# Variants of a minibinder against the putative N-acetyltransferase YhbS

The target was the putative N-acetyltransferase YhbS from Alphaproteobacteria.

Target sequence: MHDISISSATNDDASSLAAIRVVAMRPSLEAVGRFDPDRARKRFLETYDPRDTQIVRDGEDLVGFYVVRIRPDHLYLDHVYIHPTHQGRGLGRNIVWSVQDQAREMALPLRLLALRGSPANDFYLSCGFVLEKSDDLDNYYTWQP

Starting binder: MPDLEKMTLRELVYLFGYLTRLVRAGKLTKEDIEMRAKAFRLIYEMHRKDGSLAQFSAKKYFQ

Co-folded model of the target and the binder:
């Protein structure tokens, strides 16, 4: 792992991040018959806020991004993406730990969704998240500081 | 009443967390509720300006 850095996204990043998210979600959404690339892109862009969005770089290369939504009653971790070349190297855990530290300092719970059946579920359980409920598509997790 | 507009992001985050813990204890006065809401607004305004809250704890884990 070389020179891993984090920086805030900008308005200029919106289209490229949306495209990355659509590609990343395609296999999972196709598996449940729910993949519509235009709808997926639109849903990402409707909630896009570059100030909530952090880009992870290895040198100049984008290797991940994630979104932290800030509300008076909770933090919400959204859209965690890690490029396949950097998966399994502790980057996801560092992202989650950094957001858990933020939540601890604010005394707020941290919430997220994981697609049912994905390996993300075991990962978030290993980070101390607790399953609160499920629907047809997602498991809902909360971490209490 | 403290002058929240003069506080740093770290001071505001500490105050907000303290007041949030008082919510859980059921001990907030009306003034504490208003102060918590103001602290959040100032934190959020700083965050919207440059994403500063998202960077707040990340330096421990990244560059």
């Amino acid at each position: 792992m070389h020179d891993i850095s984090i920086s805030s996204a900008t308005n200029d990043d919106a289209s490229s991040l949306a495209a990355i998210r659509v590609v990343a979600m395609r296999p999972s959404l196709e598996a449940v018959g729910r993949f519509d690339p235009d709808r997926a892109r639109k849903r990402f862009l409707e909630t896009y806020d570059p100030r909530d969005t952090q880009i992870v770089r290895d040198g100049e290369d984008l290797v991940g991004f994630y979104v932290v939504r800030i509300r008076p009653d909770h933090l919400y971790l959204d859209h965690v993406y890690i490029h396949p070349t950097h998966q399994g190297r502790g980057l996801g855990r560092n992202i989650v730990w950094s957001v858990q530290d933020q939540a601890r300092e604010m005394a707020l719970p941290l919430r997220l969704l994981a697609l049912r059946g994905s390996p993300a579920n075991d990962f978030y359980l290993s980070c101390g998240f607790v399953l609160e409920k499920s629907d047809d598509l997602d498991n809902y997790y909360t971490w209490q500081p | 009443m403290p002058d929240l507009e003069k506080m740093t992001l770290r001071e505001l985050v500490y105050l907000f967390g303290y007041l949030t813990r008082l919510v859980r204890a059921g001990k907030l006065t009306k003034e504490d509720i208003e102060m918590r809401a103001k602290a959040f607004r100032l934190i959020y305004e700083m965050h919207r300006k440059d994403g500063s809250l998202a960077q707040f704890s990340a330096k421990k884990y990244f560059q």

All structures and outcomes below were predicted computationally, and none was measured.

## 1. Positions 36, 48 and 53

Changing binder Arg36 to Trp, Arg48 to Val and Leu53 to Ile ranked far lower than the starting binder, the initial reference. A hydrogen bond to the target's Pro72 backbone and a salt bridge to its Asp49 disappeared, while residue 53 shifted from target Ile70 and Met106 to Gln102. These losses probably outweighed a new hydrogen bond from binder Gln55 to target Ser8.

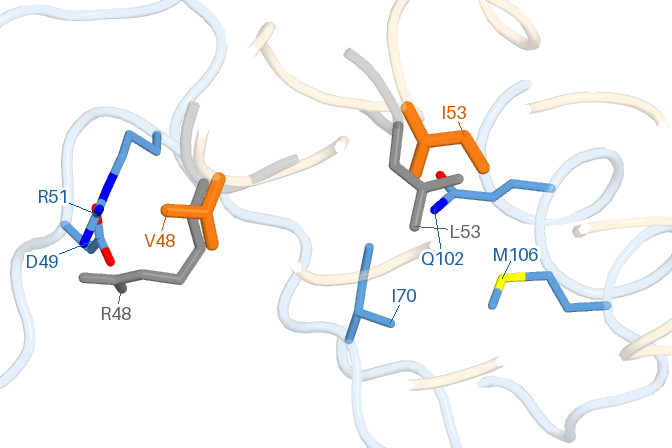
Leu53 to Ile and Arg48 to Val (old side chains gray, new orange), with target Asp49, Arg51, Ile70, Gln102 and Met106 (blue). The close-ups each come from a single predicted structure, whose polar contacts are dashed; the discussion ignores those that don't recur across predictions.

## 2. Positions 36 and 54

With Arg36 changed to Pro and Ala54 to Glu, the modelled interface deteriorated sharply. No reliable complex emerged. Proline could not supply arginine's hydrogen bond to target Pro72 and may have distorted the binder's second helix, while glutamate added charge beside target Gln54.

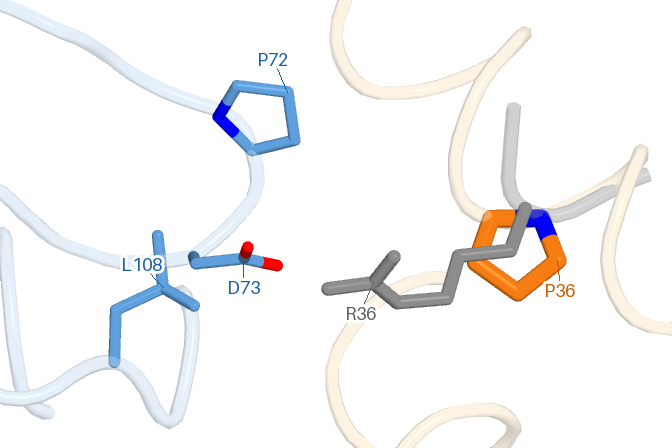
Arg36 to Pro, overlaid on the reference pose near target Pro72, Asp73 and Leu108.

## 3. Positions 21 and 40

The design combining Arg21 to Tyr and Phe40 to Trp ranked far lower. Its placement was uncertain. In the reference, Arg21 hydrogen-bonded to the target's Arg104 backbone, and Phe40 lay against target Ile70, Arg71 and Pro72, where a larger ring may have fitted poorly.

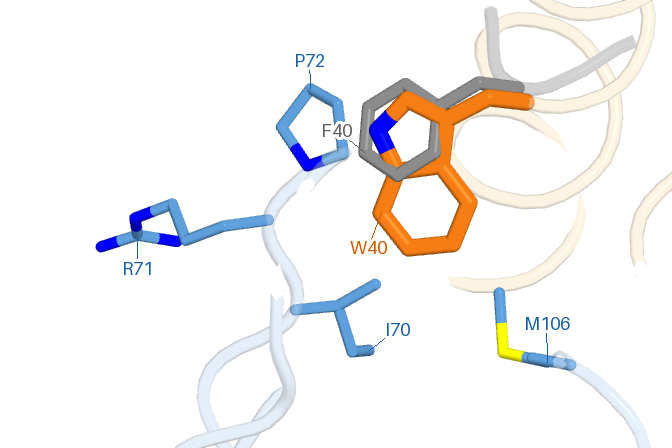
Phe40 to Trp, overlaid on the reference pose near target Ile70, Arg71 and Pro72.

## 4. Positions 21 and 40

Arg21 to Lys with Phe40 to Asn ranked far below the reference. The binder could not be placed confidently. Lysine preserved the charge, but small, polar asparagine probably could not replace an aromatic face against target Ile70 and Pro72. Neither change was tested alone.

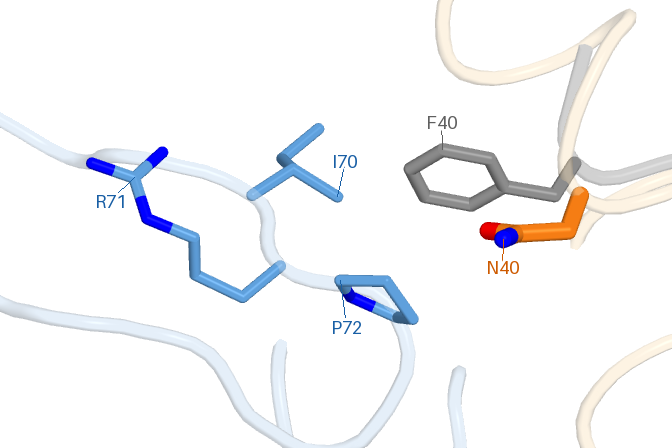
Phe40 to Asn beside target Ile70, Arg71 and Pro72.

## 5. Positions 16 and 57

After Phe16 to Tyr and Ser57 to Asp, the modelled interface deteriorated greatly. No dependable pose remained. The added hydroxyl may have suited the target's nonpolar Met106 and Leu108 poorly, and aspartate may have been repelled by target Asp101, which the serine had touched.

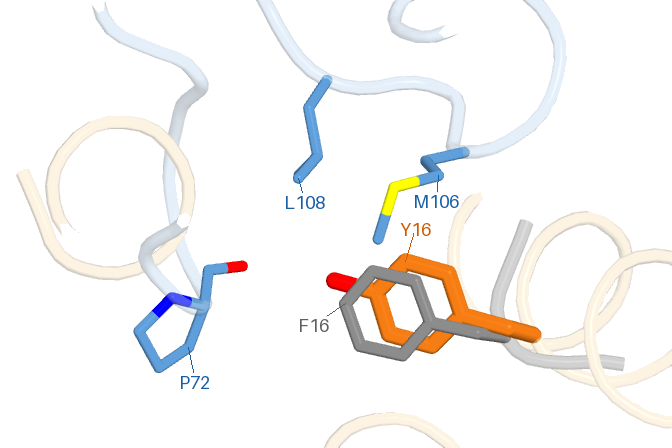
Phe16 to Tyr, overlaid on the reference pose near target Met106 and Leu108.

## 6. Positions 10 and 61

Changing Arg10 to Trp and Tyr61 to Met lowered the ranking. Methionine retained contact with target Trp97 and Ser98 but lost the packing and hydrogen bond with Asp101. New contacts to target Glu105, from binder Trp10 and through a Lys60 salt bridge, apparently did not compensate.

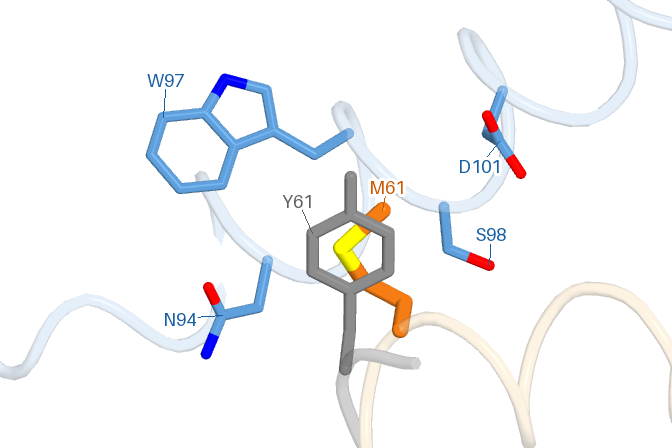
Tyr61 to Met beside target Trp97, Ser98 and Asp101.

## 7. Positions 61 and 62

A design with Tyr61 to Ile and Phe62 to Tyr ranked lower. Residue 61 lost target Trp97 and Asp101, while residue 62 kept target Ile4 and Ile6 but left Leu91, Asn94 and Ile95. Reduced aromatic packing plausibly cost more than rearranged hydrogen bonds at binder Gln55 and Ser57 returned.

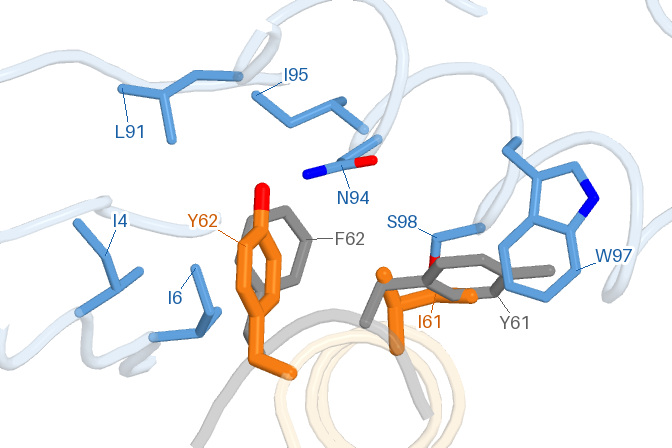
Tyr61 to Ile and Phe62 to Tyr near target Ile4, Ile6, Ile95 and Trp97.

## 8. Positions 20, 40 and 51

Together, Thr20 to Ile, Phe40 to Tyr and Gly51 to Gln ranked far lower. The binding geometry was unresolved. Extra bulk near target Ala107, a hydroxyl near target Ile70 and Pro72, or lost glycine flexibility in the binder's loop could each have contributed.

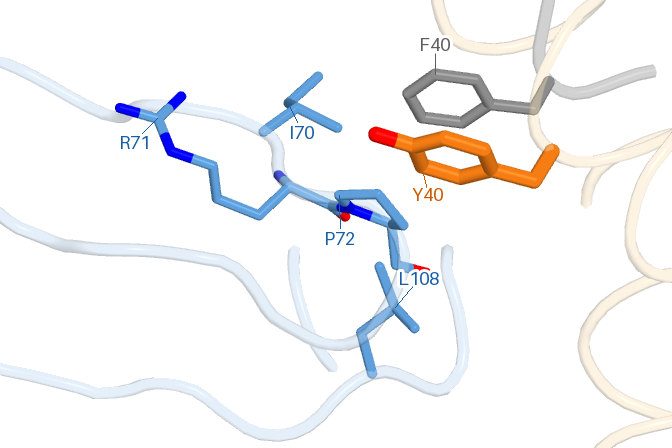
Phe40 to Tyr beside target Ile70, Arg71, Pro72 and Leu108.

## 9. Positions 24 and 50

With Arg24 to Val and Asp50 to Ile, the design fell far below the reference. It had no trustworthy pose. Valine could not reproduce arginine's hydrogen bond to the target's Ala107 backbone. Asp50 had only grazed target Ser8, so isoleucine may have been left unfavorably exposed.

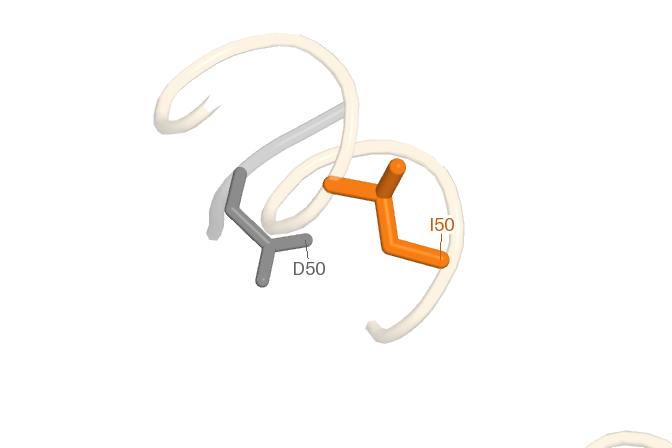
Asp50 to Ile, overlaid on the reference pose, with no target residue close enough to draw.

## 10. Positions 21 and 47

Changing Arg21 to Gln and His47 to Asn improved the modelled interface, and this design became the reference. Gln21 lost the hydrogen bond to target Arg104, and Asn47 stayed against target Ile70 without histidine's bonds to Arg51 and Asp52. Binder Leu53 left target Ile70 and Met106. Binder Arg48 lost its backbone bond to target Arg51 but gained a salt bridge to Asp52. That charge pair may have helped, although the contacts did not fully explain the gain.

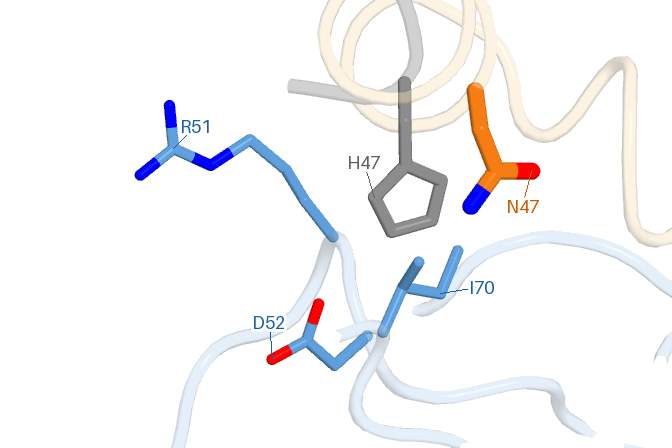
His47 to Asn beside target Arg51, Asp52 and Ile70.

## 11. Positions 36 and 53

Arg36 to Asp with Leu53 to Ser ranked far lower than the new reference. No convincing complex was predicted. Aspartate could not donate arginine's hydrogen bond to the target's Pro72 backbone, and serine offered less surface against target Gln102, so either loss may have mattered.

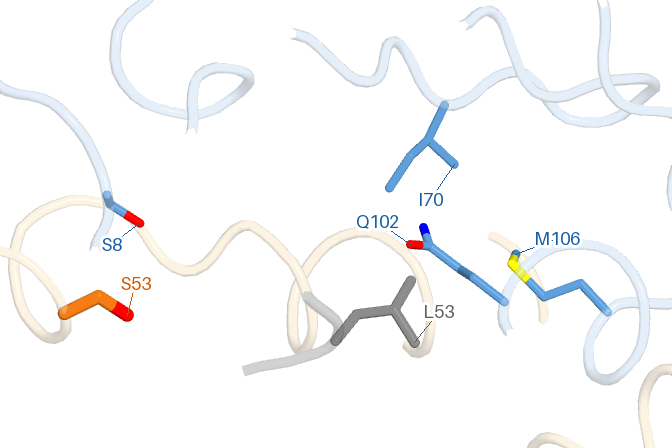
Leu53 to Ser, overlaid on the reference pose near target Ile70, Gln102 and Met106.

## 12. Positions 13, 36 and 57

Following Val13 to Lys, Arg36 to Leu and Ser57 to His, the modelled interface deteriorated severely. Placement became unreliable. Although lysine might have complemented target Glu105, leucine removed the donor to target Pro72, and histidine may have crowded target Gln102.

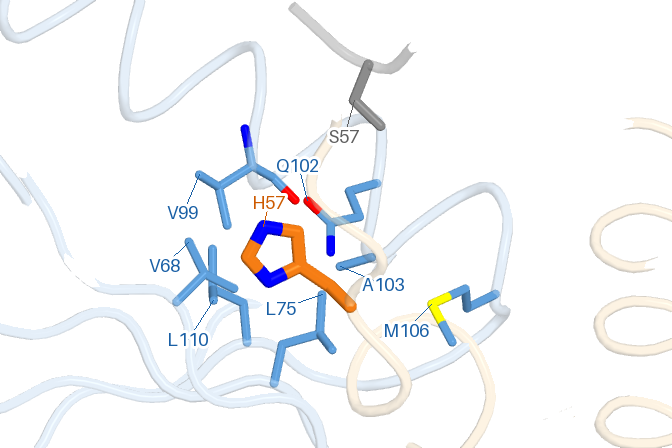
Ser57 to His, overlaid on the reference pose near target Val68, Val99 and Gln102.

## 13. Positions 40 and 48

Pairing Phe40 to Met with Arg48 to Gln gave a much lower ranking. The pose was indeterminate. Flexible methionine may have covered target Ile70 through Pro72 less well than the ring, and neutral glutamine could not maintain salt bridges with target Asp49 and Asp52.

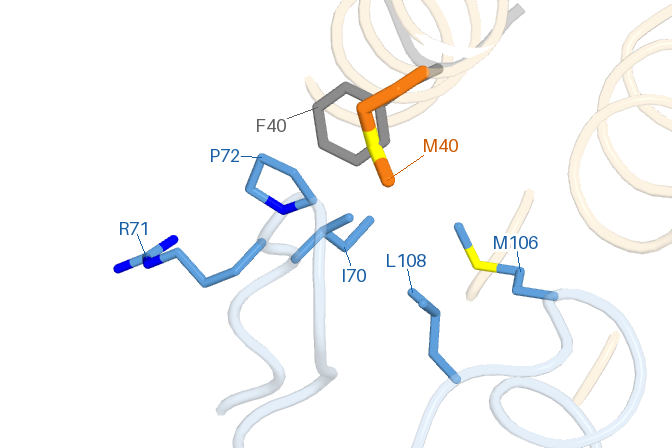
Phe40 to Met beside target Ile70, Arg71 and Pro72.

## 14. Positions 16 and 62

The design carrying Phe16 to Pro and Phe62 to Tyr ranked far lower. No credible binding mode emerged. Proline removed the ring contacting target Met106 and Leu108 and probably disturbed the binder's first helix. Tyr62, shared with design 7, again brought a hydroxyl toward the target's isoleucines.

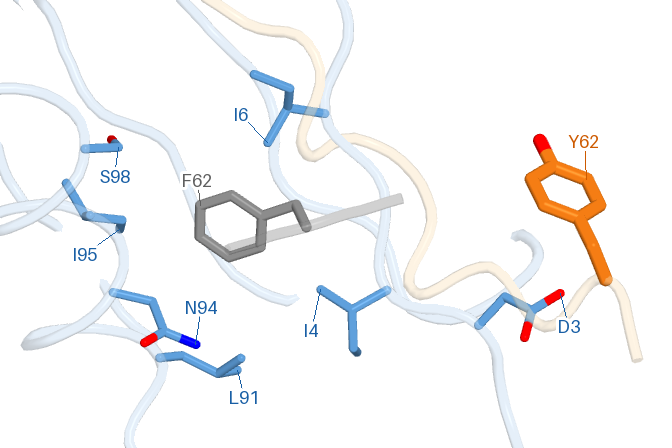
Phe62 to Tyr, overlaid on the reference pose near target Ile4, Ile6 and Ile95.

## 15. Positions 20 and 48

Changing Thr20 to Trp and Arg48 to Gln made the modelled interface deteriorate markedly. The binder's position was left in doubt. Tryptophan may have been too large beside target Ala107, and, as in design 13, glutamine removed the charge paired with target Asp49 and Asp52.

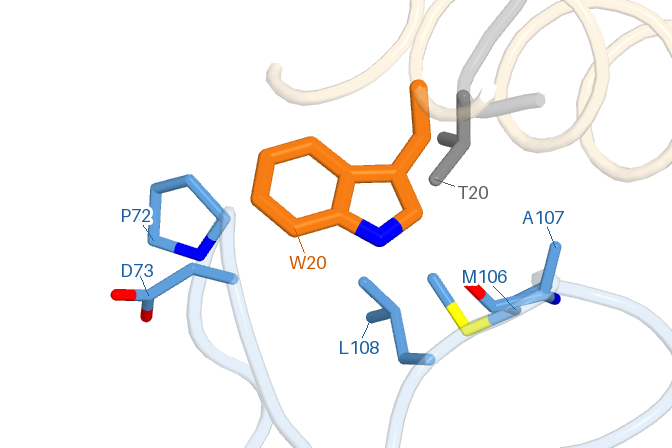
Thr20 to Trp beside target Met106, Ala107 and Leu108.

## 16. Positions 21 and 54

Gln21 to Arg with Ala54 to Met ranked higher, and both changes were carried forward. Arg21 recovered its hydrogen bond to the target's Arg104 backbone and its packing against Ala107. Alanine had touched only target Gln54, whereas methionine also reached Val68 and Gln102, plausibly filling unused space. The backbone of binder Asp50 also gained a hydrogen bond to target Ser8. The two changes' contributions were not separated.

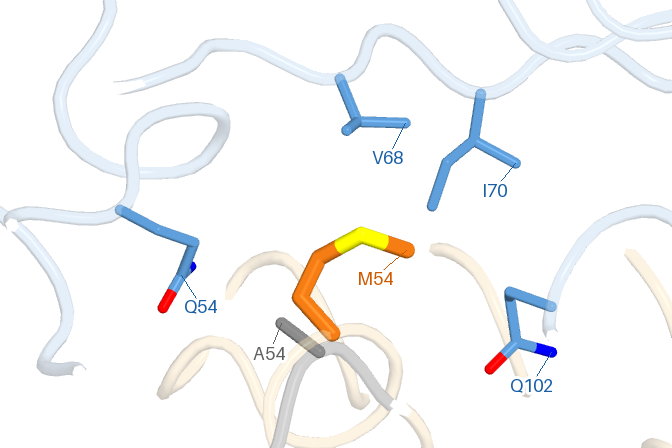
Ala54 to Met beside target Gln54, Val68, Ile70 and Gln102.

## 17. Positions 44 and 53

With Tyr44 to Gln and Leu53 to Val, the design ranked far below the updated reference. Gln44 hydrogen-bonded to the backbone of target Ile70, a residue tyrosine had only brushed. Val53 kept target Gln102 and, like binder Met54, gained contact with Ile70. These apparent gains left the decline unexplained.

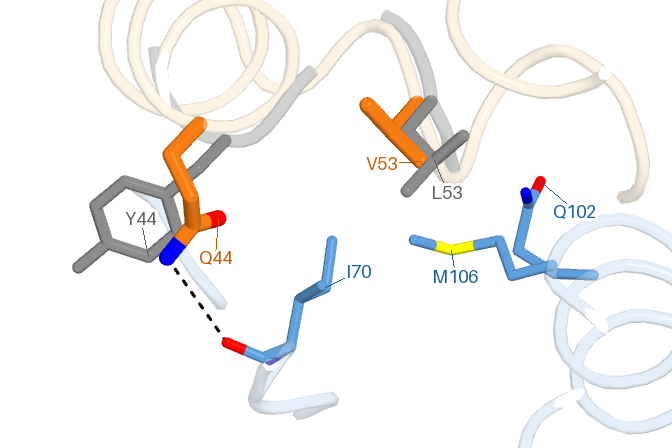
Leu53 to Val and Tyr44 to Gln beside target Ile70, Gln102 and Met106.

## 18. Positions 22, 28 and 56

After Leu22 to Lys, Leu28 to Ala and Phe56 to Leu, the modelled interface improved, giving a new reference. None of the replaced residues had steadily contacted the target, and Leu56 merely skimmed its Gln102. Binder Ser57 gained a hydrogen bond to the target's Ser98 backbone, while binder Arg21 lost target Arg104 and Ala107. The benefit was probably indirect, as the contacts offered no clear cause.

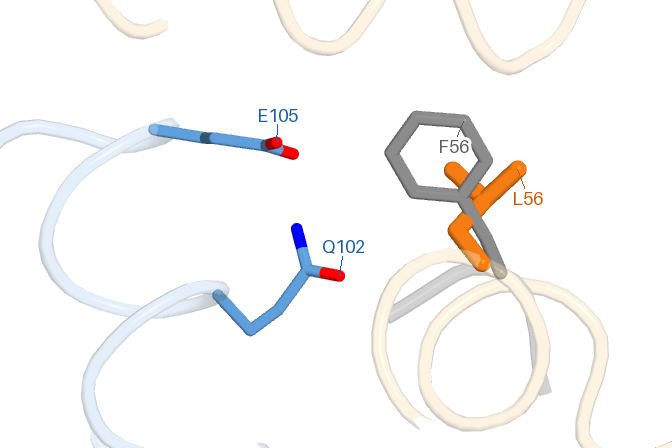
Phe56 to Leu beside target Gln102 and Glu105.

## 19. Positions 47 and 55

Combining Asn47 to His with Gln55 to Val ranked lower, so the reference stood. Histidine regained its bond to the target's Arg51 backbone, but valine touched target Ser7 in place of glutamine's hydrogen bonds to target Ile6 and Gln54. Binder Gly51 also lost its backbone bond to target Ser8. These polar losses probably outweighed added packing by binder Met54 and Ala58.

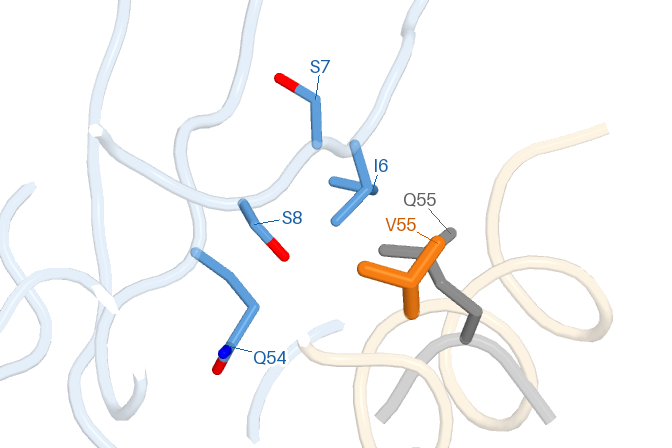
Gln55 to Val beside target Ile6, Ser7, Ser8 and Gln54.

## The final design and what the predictions favored

Design 18 was the best overall, ranking far above the start with a confidently predicted interface. Its net changes were Leu22 to Lys, Leu28 to Ala, His47 to Asn, Ala54 to Met and Phe56 to Leu.

Final binder: MPDLEKMTLRELVYLFGYLTRKVRAGKATKEDIEMRAKAFRLIYEMNRKDGSLMQLSAKKYFQ

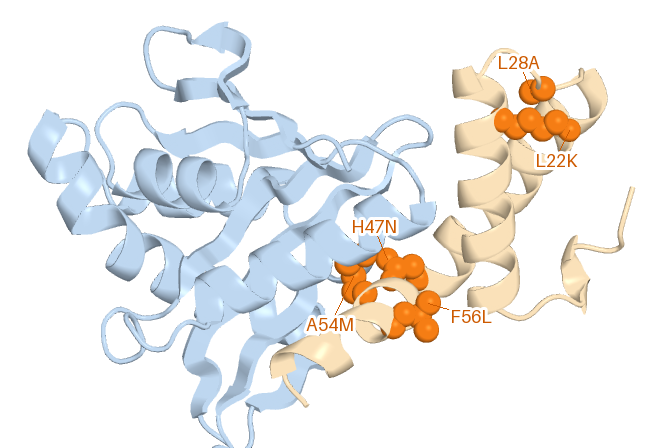
The final complex, with the target pale blue, the binder pale orange and side chains differing from the start as orange spheres.

Because changes always came in groups, preferences at single positions remained inferences. The predictions favored aromatic binder residues at four sites: Phe16 against target Met106 and Leu108, Phe40 against Ile70 through Pro72, Tyr61 against Trp97 and Asp101, and Phe62 against Ile4, Ile6 and Ile95. The higher-ranked combinations included compact Asn47 beside target Ile70 and long, nonpolar Met54 reaching target Val68.

Around this packing, the predictions favored hydrogen-bond donors for the target's backbone: binder Arg24 for Ala107, Arg36 for Pro72 and Gln55 for Ile6. Positive side chains met the target's aspartates, with Arg48 bridging Asp49 and Asp52, and Lys60 pairing with Asp101.

They disfavored designs that replaced those aromatics or donors, neutralized Arg48, enlarged Thr20 or Ser57, substituted Leu53 or put proline into a binder helix.